How does a small protein hold on to a greasy patch that is fenced in by charge? That is the problem this site poses: leucines and an isoleucine lie in the middle, with lysines and acidic residues around them. A good partner has to feed the oily centre without stranding its own polar groups, and without setting like charge against like.

The target is a MarR family winged helix-turn-helix transcriptional regulator from Ligilactobacillus agilis, one of a large family of bacterial DNA-binding proteins. The binder is a nanobody, numbered here simply from the first residue to the last. Every structure and every judgement about binding in this talk comes out of a computer, not an experiment, so whether any of these designs really binds is unknown.

Target sequence: MENFGRLLKLANNSLSKEMNDFASQYGLTGVQMSTLDLLAKSGGILEQSLIEQEFNIKRSTTTVMLQRMEAKQLVERLEAKDDKRKKLVKLLPKAQELVGPAQTYINDSEQKLRANFSQEELAAAKKVLTYLWKGGM

Starting nanobody: QVQLVESGGGLVQAGGSLRLSCGASGTTSGIYLMGWYRQASGKQRELVASIWGGGITDYADSVKGRFTISRDNAKNTVYLQMNSLKPEDTAVYYCKAGVVEGRLAVSYWGQGTQVTVSS

A model of the two together, with the target as the first chain:
């Protein structure tokens, strides 16, 4: 019998594989492409710590990922003048070619999900997933 | 250069509500973030809530579910709706704007508005 914890892992593995497969067409990992989407939704700039929180990844791992994206001229890291420990991440113009495809992929995936379930079912699922995400267990 | 003006502070009984406003003027095109910080007497200034250009928000744990930040981009104004106020919310509330200037992120601050919550 499968429990919610196992189902979450299996669903995440499946979604991550699909995103990685899509992103590889653009020479990126799934998390890198998701980062572009997040930055675009933030108006083009966001604090690195919020990226870390969004993907639940360590600061060191996030820094390496962002440095690789910087090397591809997709993002730029900015220092905060009043706190050198804070880094801001800004989308660069070259990334605009990738934001559209990334947003389309994510939106299409969301629409496929919503088309298969009622709003009541989706609301219930959201409650359960949010409870687990916020550390309720 | 950005100038920030807060309003809406005052004295309120515990359980009450206040709405703070902060208007931005000057060279506002580079604003990527607006938000509220507070400083209680004898304590360090702390983040209360912030809102990013695309509408992503961040809240201190102590105010989640009670405070709501929102933004009117047409007026370059940010609001903080404070509900279910507690005596520990008493502080000077400062508006902040994050602005990109060249290759640096620079902060501008308002003068602050006092919020006092009586028991």
């Amino acid at each position: 019998m499968e429990n919610f914890g196992r189902l979450l892992k299996l669903a995440n593995n499946s979604l991550s594989k699909e995103m990685n497969d899509f992103a590889s067409q653009y020479g990126l990992t799934g998390v890198q492409m998701s980062t572009l989407d997040l930055l675009a939704k933030s108006g083009g700039i966001l604090e690195q710590s919020l990226i870390e929180q969004e993907f639940n990844i360590k600061r060191s791992t996030t820094t390496v990922m962002l440095q690789r994206m910087e090397a591809k001229q997709l993002v730029e890291r900015l220092e905060a003048k009043d706190d050198k420990r804070k880094k801001l991440v800004k989308l660069l113009p070259k990334a605009q070619e990738l934001v559209g495809p990334a947003q389309t992929y994510i939106n299409d995936s969301e629409q496929k999900l919503r088309a298969n379930f009622s709003q009541e079912e989706l609301a219930a699922a959201k409650k359960v997933l949010t409870y687990l995400w916020k550390g309720g267990m | 250069q950005v100038q920030l003006v807060e309003s809406g502070g005052g004295l309120v009984q515990a359980g009450g509500s206040l709405r703070l406003s902060c208007g931005a003027s000057g060279t506002t095109s580079g604003i990527y973030l607006m938000g509220w910080y507070r400083q209680a007497s004898g304590k360090q200034r702390e983040l209360v809530a912030s809102i990013w250009g695309g509408g992503i928000t961040d809240y201190a744990d102590s105010v989640k579910g009670r405070f709501t930040i929102s933004r009117d981009n047409a007026k370059n104004t940010v609001y903080l709706q404070m509900n279910s106020l507690k005596p520990e919310d008493t502080a000077v509330y400062y508006c902040k704007a994050g602005v990109v200037e060249g290759r640096l992120a620079v902060s501008y601050w308002g003068q602050g508005t006092q919020v006092t919550v009586s028991s």

On the target, the greasy centre is I45, L46, L50, L78 and L88. Around it sit K41, E47, E76, E79, K81, D82 and K86, with S42 and G43 at one edge. In the starting model, the binder's Y32 and W52 cover much of the grease, G53 offers its backbone to S42, and A105 pairs backbone to backbone with E79 and K81. Each round changes this parent sequence, and a change is carried forward only if it is predicted to do better.

The first round makes two changes in the third loop, L104→P and A105→Y. L104 only grazes the target's E79, while A105 holds those backbone hydrogen bonds to E79 and K81 and rests on L88. Together, L104→P and A105→Y appear strongly detrimental to binding in the prediction, so the parent sequence stays. The model finds no placement it trusts, so there are no new contacts to read. Proline stiffens a backbone, which may be costly right beside a residue that bonds through its own, but the pair can't be pulled apart.

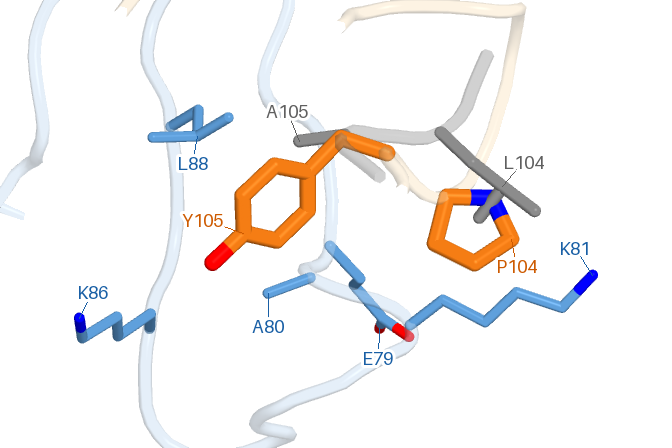
L104→P and A105→Y beside the target's E79, A80, K81, K86 and L88, with the old side chains gray, the new ones orange and the target's residues blue. Dashes in these pictures mark polar contacts in a single prediction; some don't hold up in repeat predictions, and the text doesn't count them.

Next, the second loop, with G53→L alone. G53 has no side chain and meets the target through a backbone hydrogen bond to S42. In the G53→L variant, the predicted interaction with the target is about as strong as before, and the parent sequence is kept. L53 now lies against G43, and the bond to S42 is no longer seen. Perhaps the new greasy contact roughly pays for the lost bond.

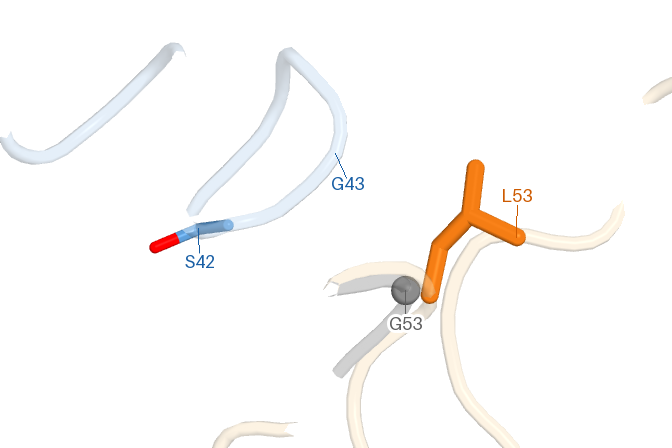
G53→L beside the target's S42 and G43.

The next round pairs G53→F with A105→M. We have met both old residues: G53 bonds to S42, and A105 bonds to E79 and K81 while touching L88. G53→F with A105→M: a worse binder, by prediction, and the parent sequence stands. Again no reliable placement emerges. Both new side chains are much larger than the ones they replace, which may be hard to fit, though L53 was tolerated and nothing here says which change does the harm.

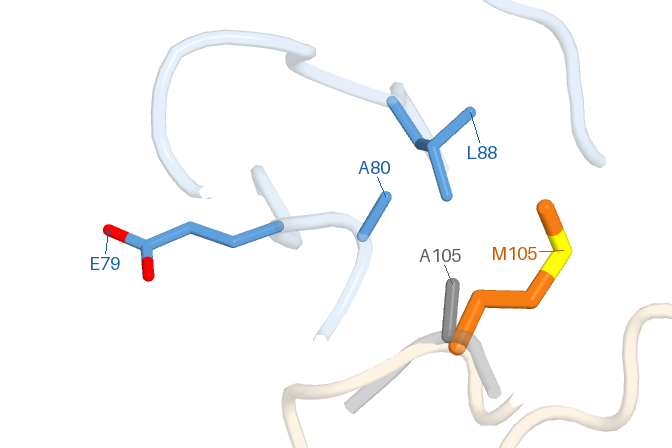
A105→M beside the target's E79, A80 and L88.

Now I56→Q and D58→W, further along the second loop. I56 lies on the target's S42, and D58 just brushes L50. If the binder undergoes I56→Q and D58→W, its complex with the target is expected to form far less readily, so neither is kept. The model gives no dependable contacts. Q56 swaps a greasy side chain for a polar one and W58 adds a great deal of bulk; either could be at fault.

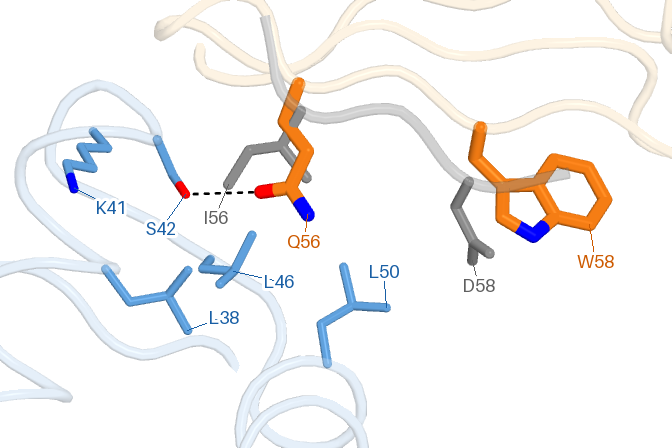
I56→Q and D58→W beside the target's L38, K41, S42, L46 and L50.

The following round changes two neighbouring glycines, G53→Q and G54→S. G53 makes the backbone bond to S42, and G54 skims K41, S42 and G43. This pair appears heavily detrimental to binding in the model, and the parent sequence is unchanged. No trustworthy pose comes back. Glycine is the most flexible residue and the smallest, and losing two in a row may disturb how this loop sits, but that is a guess about the pair, not about either one.

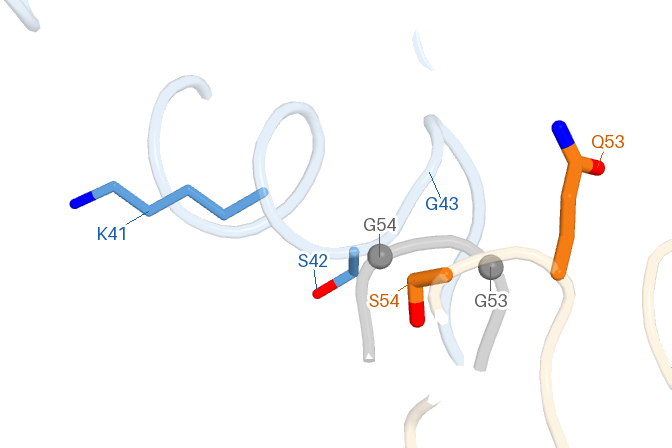
G53→Q and G54→S beside the target's K41, S42 and G43.

Then D58→R together with L104→Y. D58 has its slight touch on L50, and L104 its slight touch on E79. In the D58→R, L104→Y variant, the modelled interaction with the target is essentially preserved, and with no gain the parent sequence remains. R58 still only brushes L50, while Y104 lies against both E79 and K81. So we see more contact and no predicted benefit, and the contacts don't tell us why.

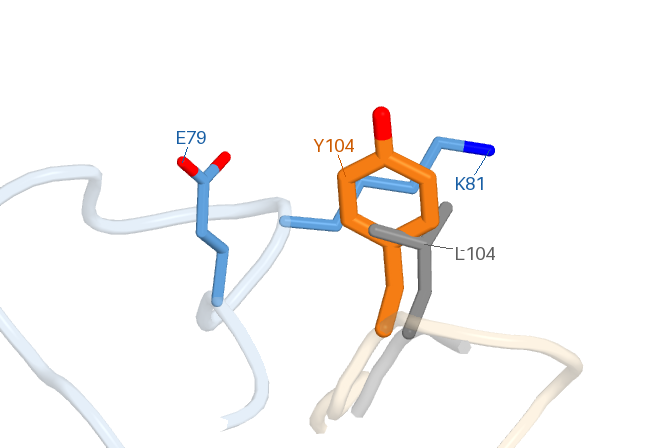
L104→Y beside the target's E79 and K81.

The next round makes W52→Y and V106→Q. W52 is the big greasy anchor, lying across I45, L46, E47, L50 and L88; V106 rests on K81. W52→Y with V106→Q: a better binder, by prediction, and both changes go into the parent sequence. Y52 still covers I45, L46 and L50, reaches S42, and adds a side-chain hydrogen bond to the backbone of E47. Q106 hardly meets K81, and I56 now also touches L38. Tyrosine keeps an aromatic ring and brings a hydroxyl, which may suit a greasy patch with polar edges, but V106→Q came along and can't be ruled out as a contributor.

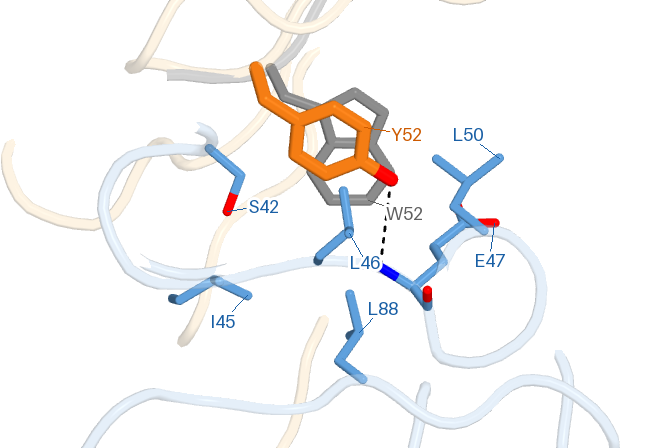
W52→Y beside the target's S42, I45, L46, E47, L50 and L88.

On that new parent come Y52→K and I56→Q. Y52 has the contacts just described, and I56 lies on L38, K41 and S42. If the binder undergoes Y52→K and I56→Q, its complex with the target is predicted to form far less readily, and the parent sequence holds. There is no confident placement to inspect. The likely reason is polarity: a charged lysine and a polar glutamine take over from two residues that were covering grease.

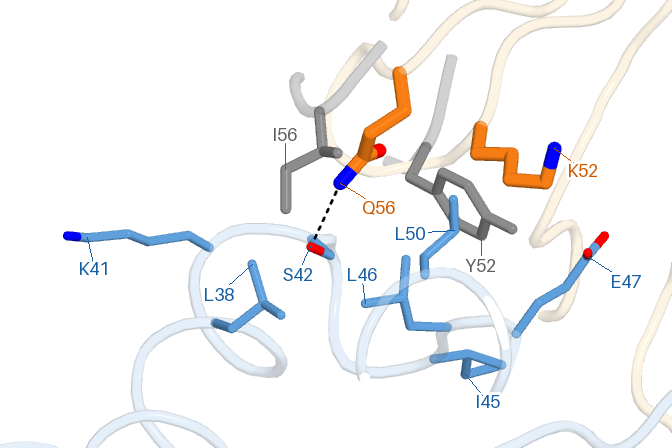
Y52→K and I56→Q beside the target's L38, K41, S42, I45, L46, E47 and L50.

The next round combines G53→S and D58→Y. In the current parent G53 only skims S42, and D58 still just brushes L50. G53→S with D58→Y appears beneficial to binding in the prediction, and both are carried forward. S53 makes light contact with S42 and G43, while Y58 now lies on L46 and L50. Y52 loses its bond to E47 and I56 its touch on L38, so neither seems essential. An aromatic ring over two leucines is the plausible gain, although this round alone can't credit Y58 over S53.

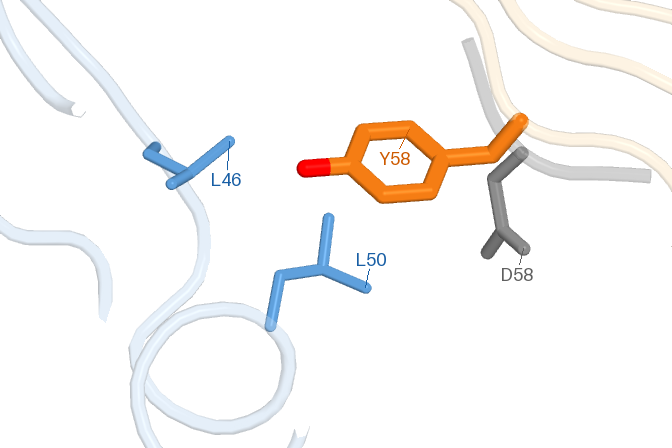
D58→Y beside the target's L46 and L50.

Now G54→A by itself. G54 makes a backbone hydrogen bond to S42. In the G54→A variant, the interaction with the target is predicted to be weakened, so glycine stays. A54 lies against S42, and the backbone bond is no longer seen. One methyl group is a small addition, but it may already be too much this close to the target.

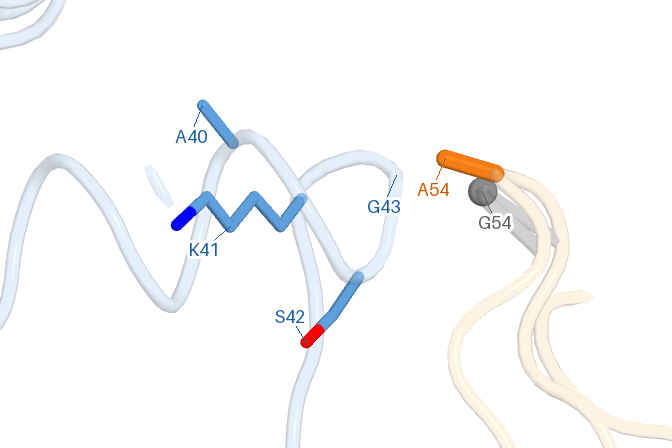
G54→A beside the target's A40, K41, S42 and G43.

Over to the first loop, and L33→M. L33 has only a marginal contact with E47. L33→M: a better binder, by prediction, and M33 joins the parent sequence. Yet M33 has no steady contact with the target at all, and Y52 even stops touching I45. The contacts don't explain this one, and I'd rather leave it open than invent a story.

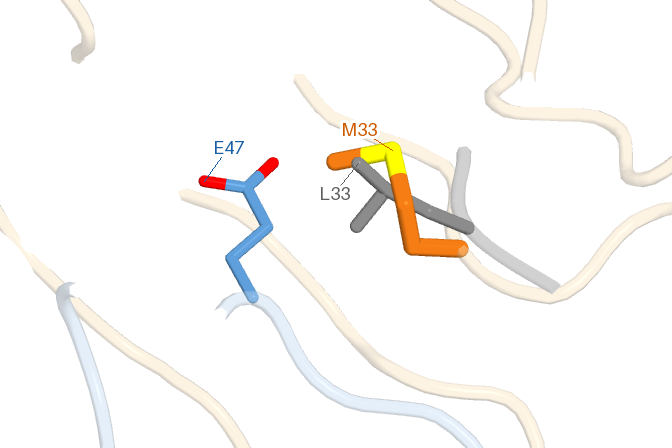
L33→M beside the target's E47.

G54→A is now tried on this new parent, where G54 again bonds to S42 through its backbone. If the binder undergoes G54→A here, its complex with the target is expected to form less readily, and the parent sequence stays. This time A54 keeps the backbone bond and also lies against S42. So a lost bond can't be the whole explanation; the added side chain itself remains the simpler suspect.

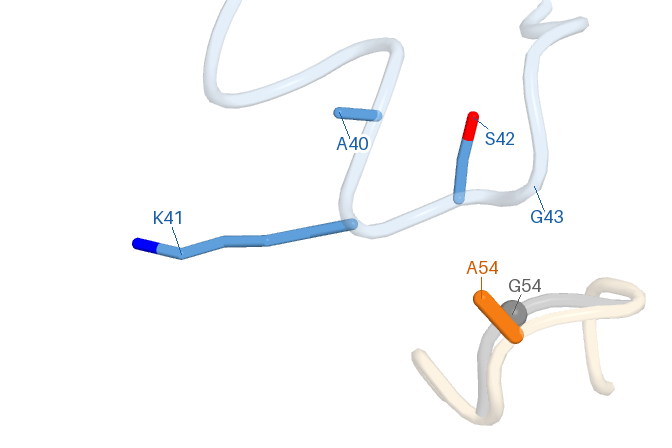
G54→A, on the newer parent, beside the target's A40, K41, S42 and G43.

Next is Y32→N, also in the first loop. Y32 lies over I45 and L88. Y32→N appears severely detrimental to binding in the model, and tyrosine is retained. No reliable pose is left to read. Asparagine is smaller and polar, with no ring to cover that isoleucine and leucine, and that is probably the cost.

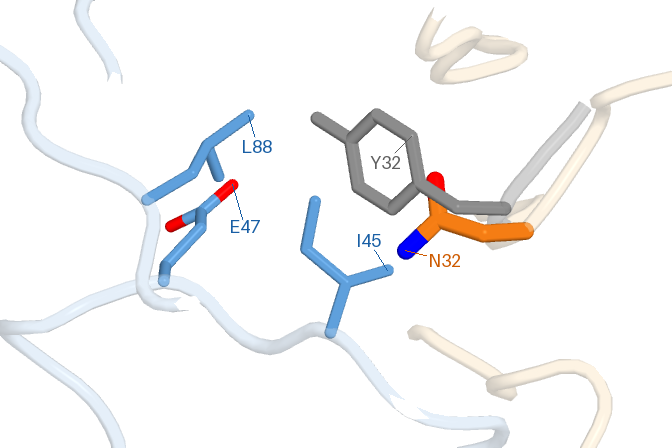
Y32→N beside the target's I45, E47 and L88.

Then Y58→D, which puts aspartate back where Y58 covers L46 and L50. In the Y58→D variant, the interaction with the target is predicted to be weakened, so Y58 stays. D58 touches L50 but not L46. Elsewhere Y52 regains I45 and a hydrogen bond to E47, and I56 regains L38, yet these don't rescue the prediction. A charged side chain is a poor match for leucines, and this single change supports Y58 as a real contributor, at least in this parent.

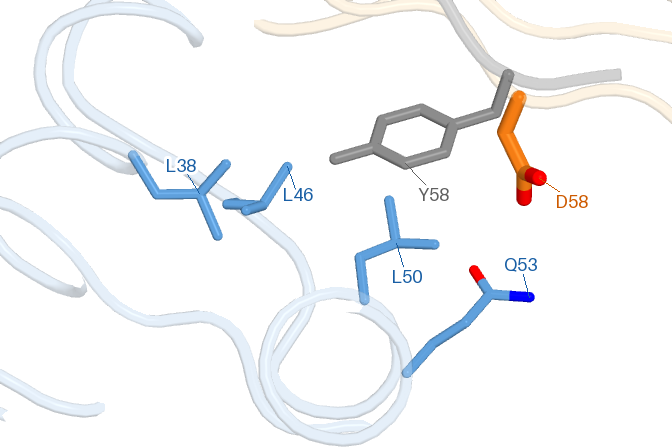
Y58→D beside the target's L38, L46, L50 and Q53.

The next round is G54→N, with G54 still holding its backbone bond to S42. G54→N: a much worse binder, by prediction, and the parent sequence is unchanged. N54 does find partners: its side chain bonds to the backbone of A40 and it lies against K41 and G43. But the backbone bonds from positions 53 and 54 to S42 are gone, and V100 leaves I45. A larger side chain seems to gain its own contacts at its neighbours' expense.

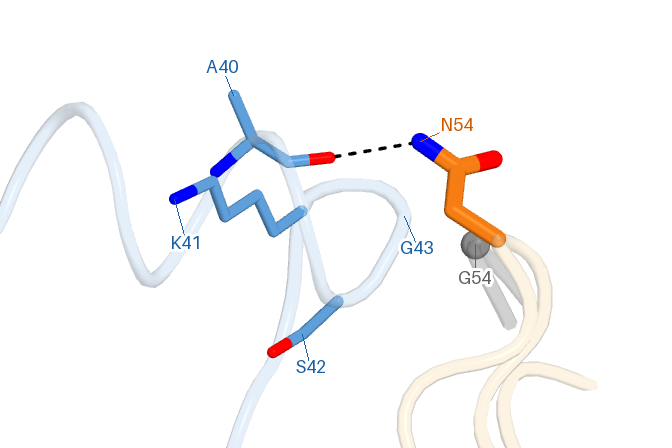
G54→N beside the target's A40, K41, S42 and G43.

And L104→K, where L104 now lies against E79. If the binder undergoes L104→K, its complex with the target is predicted to form about as readily, so leucine stays. K104 lies against K81, an awkward pairing of like charges, but the binder's E101 gains a salt bridge to that same K81, which may balance it.

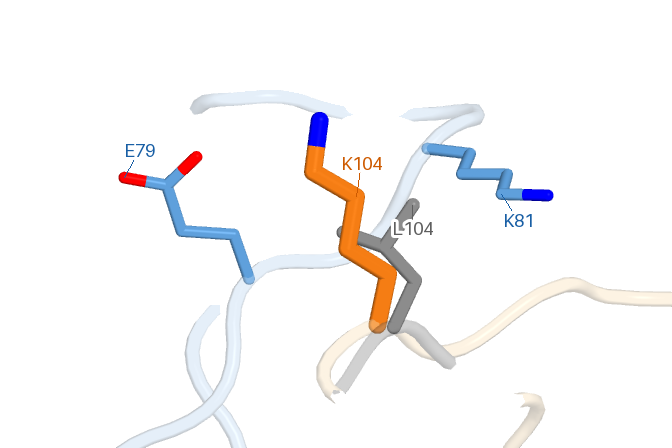
L104→K beside the target's E79 and K81.

That is where the rounds end, so the best design is the parent that carries L33→M, W52→Y, G53→S, D58→Y and V106→Q. It is predicted to be a far better binder than the starting nanobody.

Final nanobody: QVQLVESGGGLVQAGGSLRLSCGASGTTSGIYMMGWYRQASGKQRELVASIYSGGITYYADSVKGRFTISRDNAKNTVYLQMNSLKPEDTAVYYCKAGVVEGRLAQSYWGQGTQVTVSS

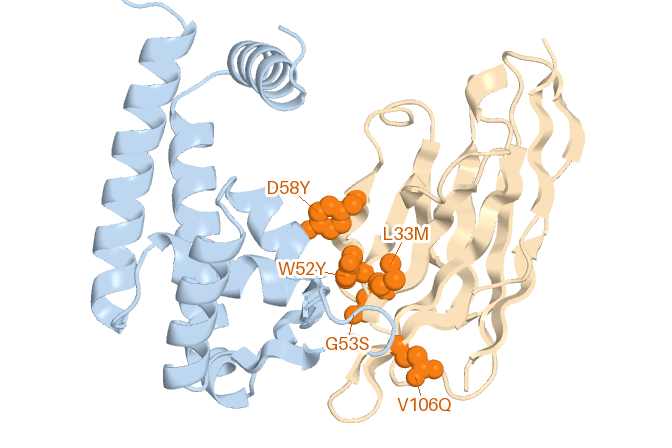
The whole final complex, target pale blue and binder pale orange, with L33→M, W52→Y, G53→S, D58→Y and V106→Q as orange spheres.

So what does this target want? The predictions favor aromatic rings over the greasy centre: Y32 on I45 and L88, Y52 on L46 and L50, and Y58 beside it on the same two leucines. The evidence is cleanest for Y32 and Y58, because each was tested alone; Y52 arrived with Q106. Asparagine at 32 and aspartate at 58 are disfavored, and lysine at 52 did badly in company with Q56.

Next to S42, keep G54. Alanine fares worse in two parents and asparagine much worse, so even a small side chain is a risk. Position 53 is more forgiving: leucine is neutral, and serine sits in the best design, bonding to S42, though its own share is unproven. I56 is best left greasy, since both rounds with Q56 fail badly, each with a partner change.

On the charged side, A105 bonds through its backbone to E79 and K81, and both rounds that enlarge it do worse, again in company. L104 is freer: tyrosine and lysine are both tolerated, while proline fails alongside Y105. In the final model R103 pairs with E76 and S107 bonds to D82, sensible matches for acidic residues, though neither was tested. K96 still sits near K86, like charge beside like, and no round has touched it. That would be a reasonable place to look next.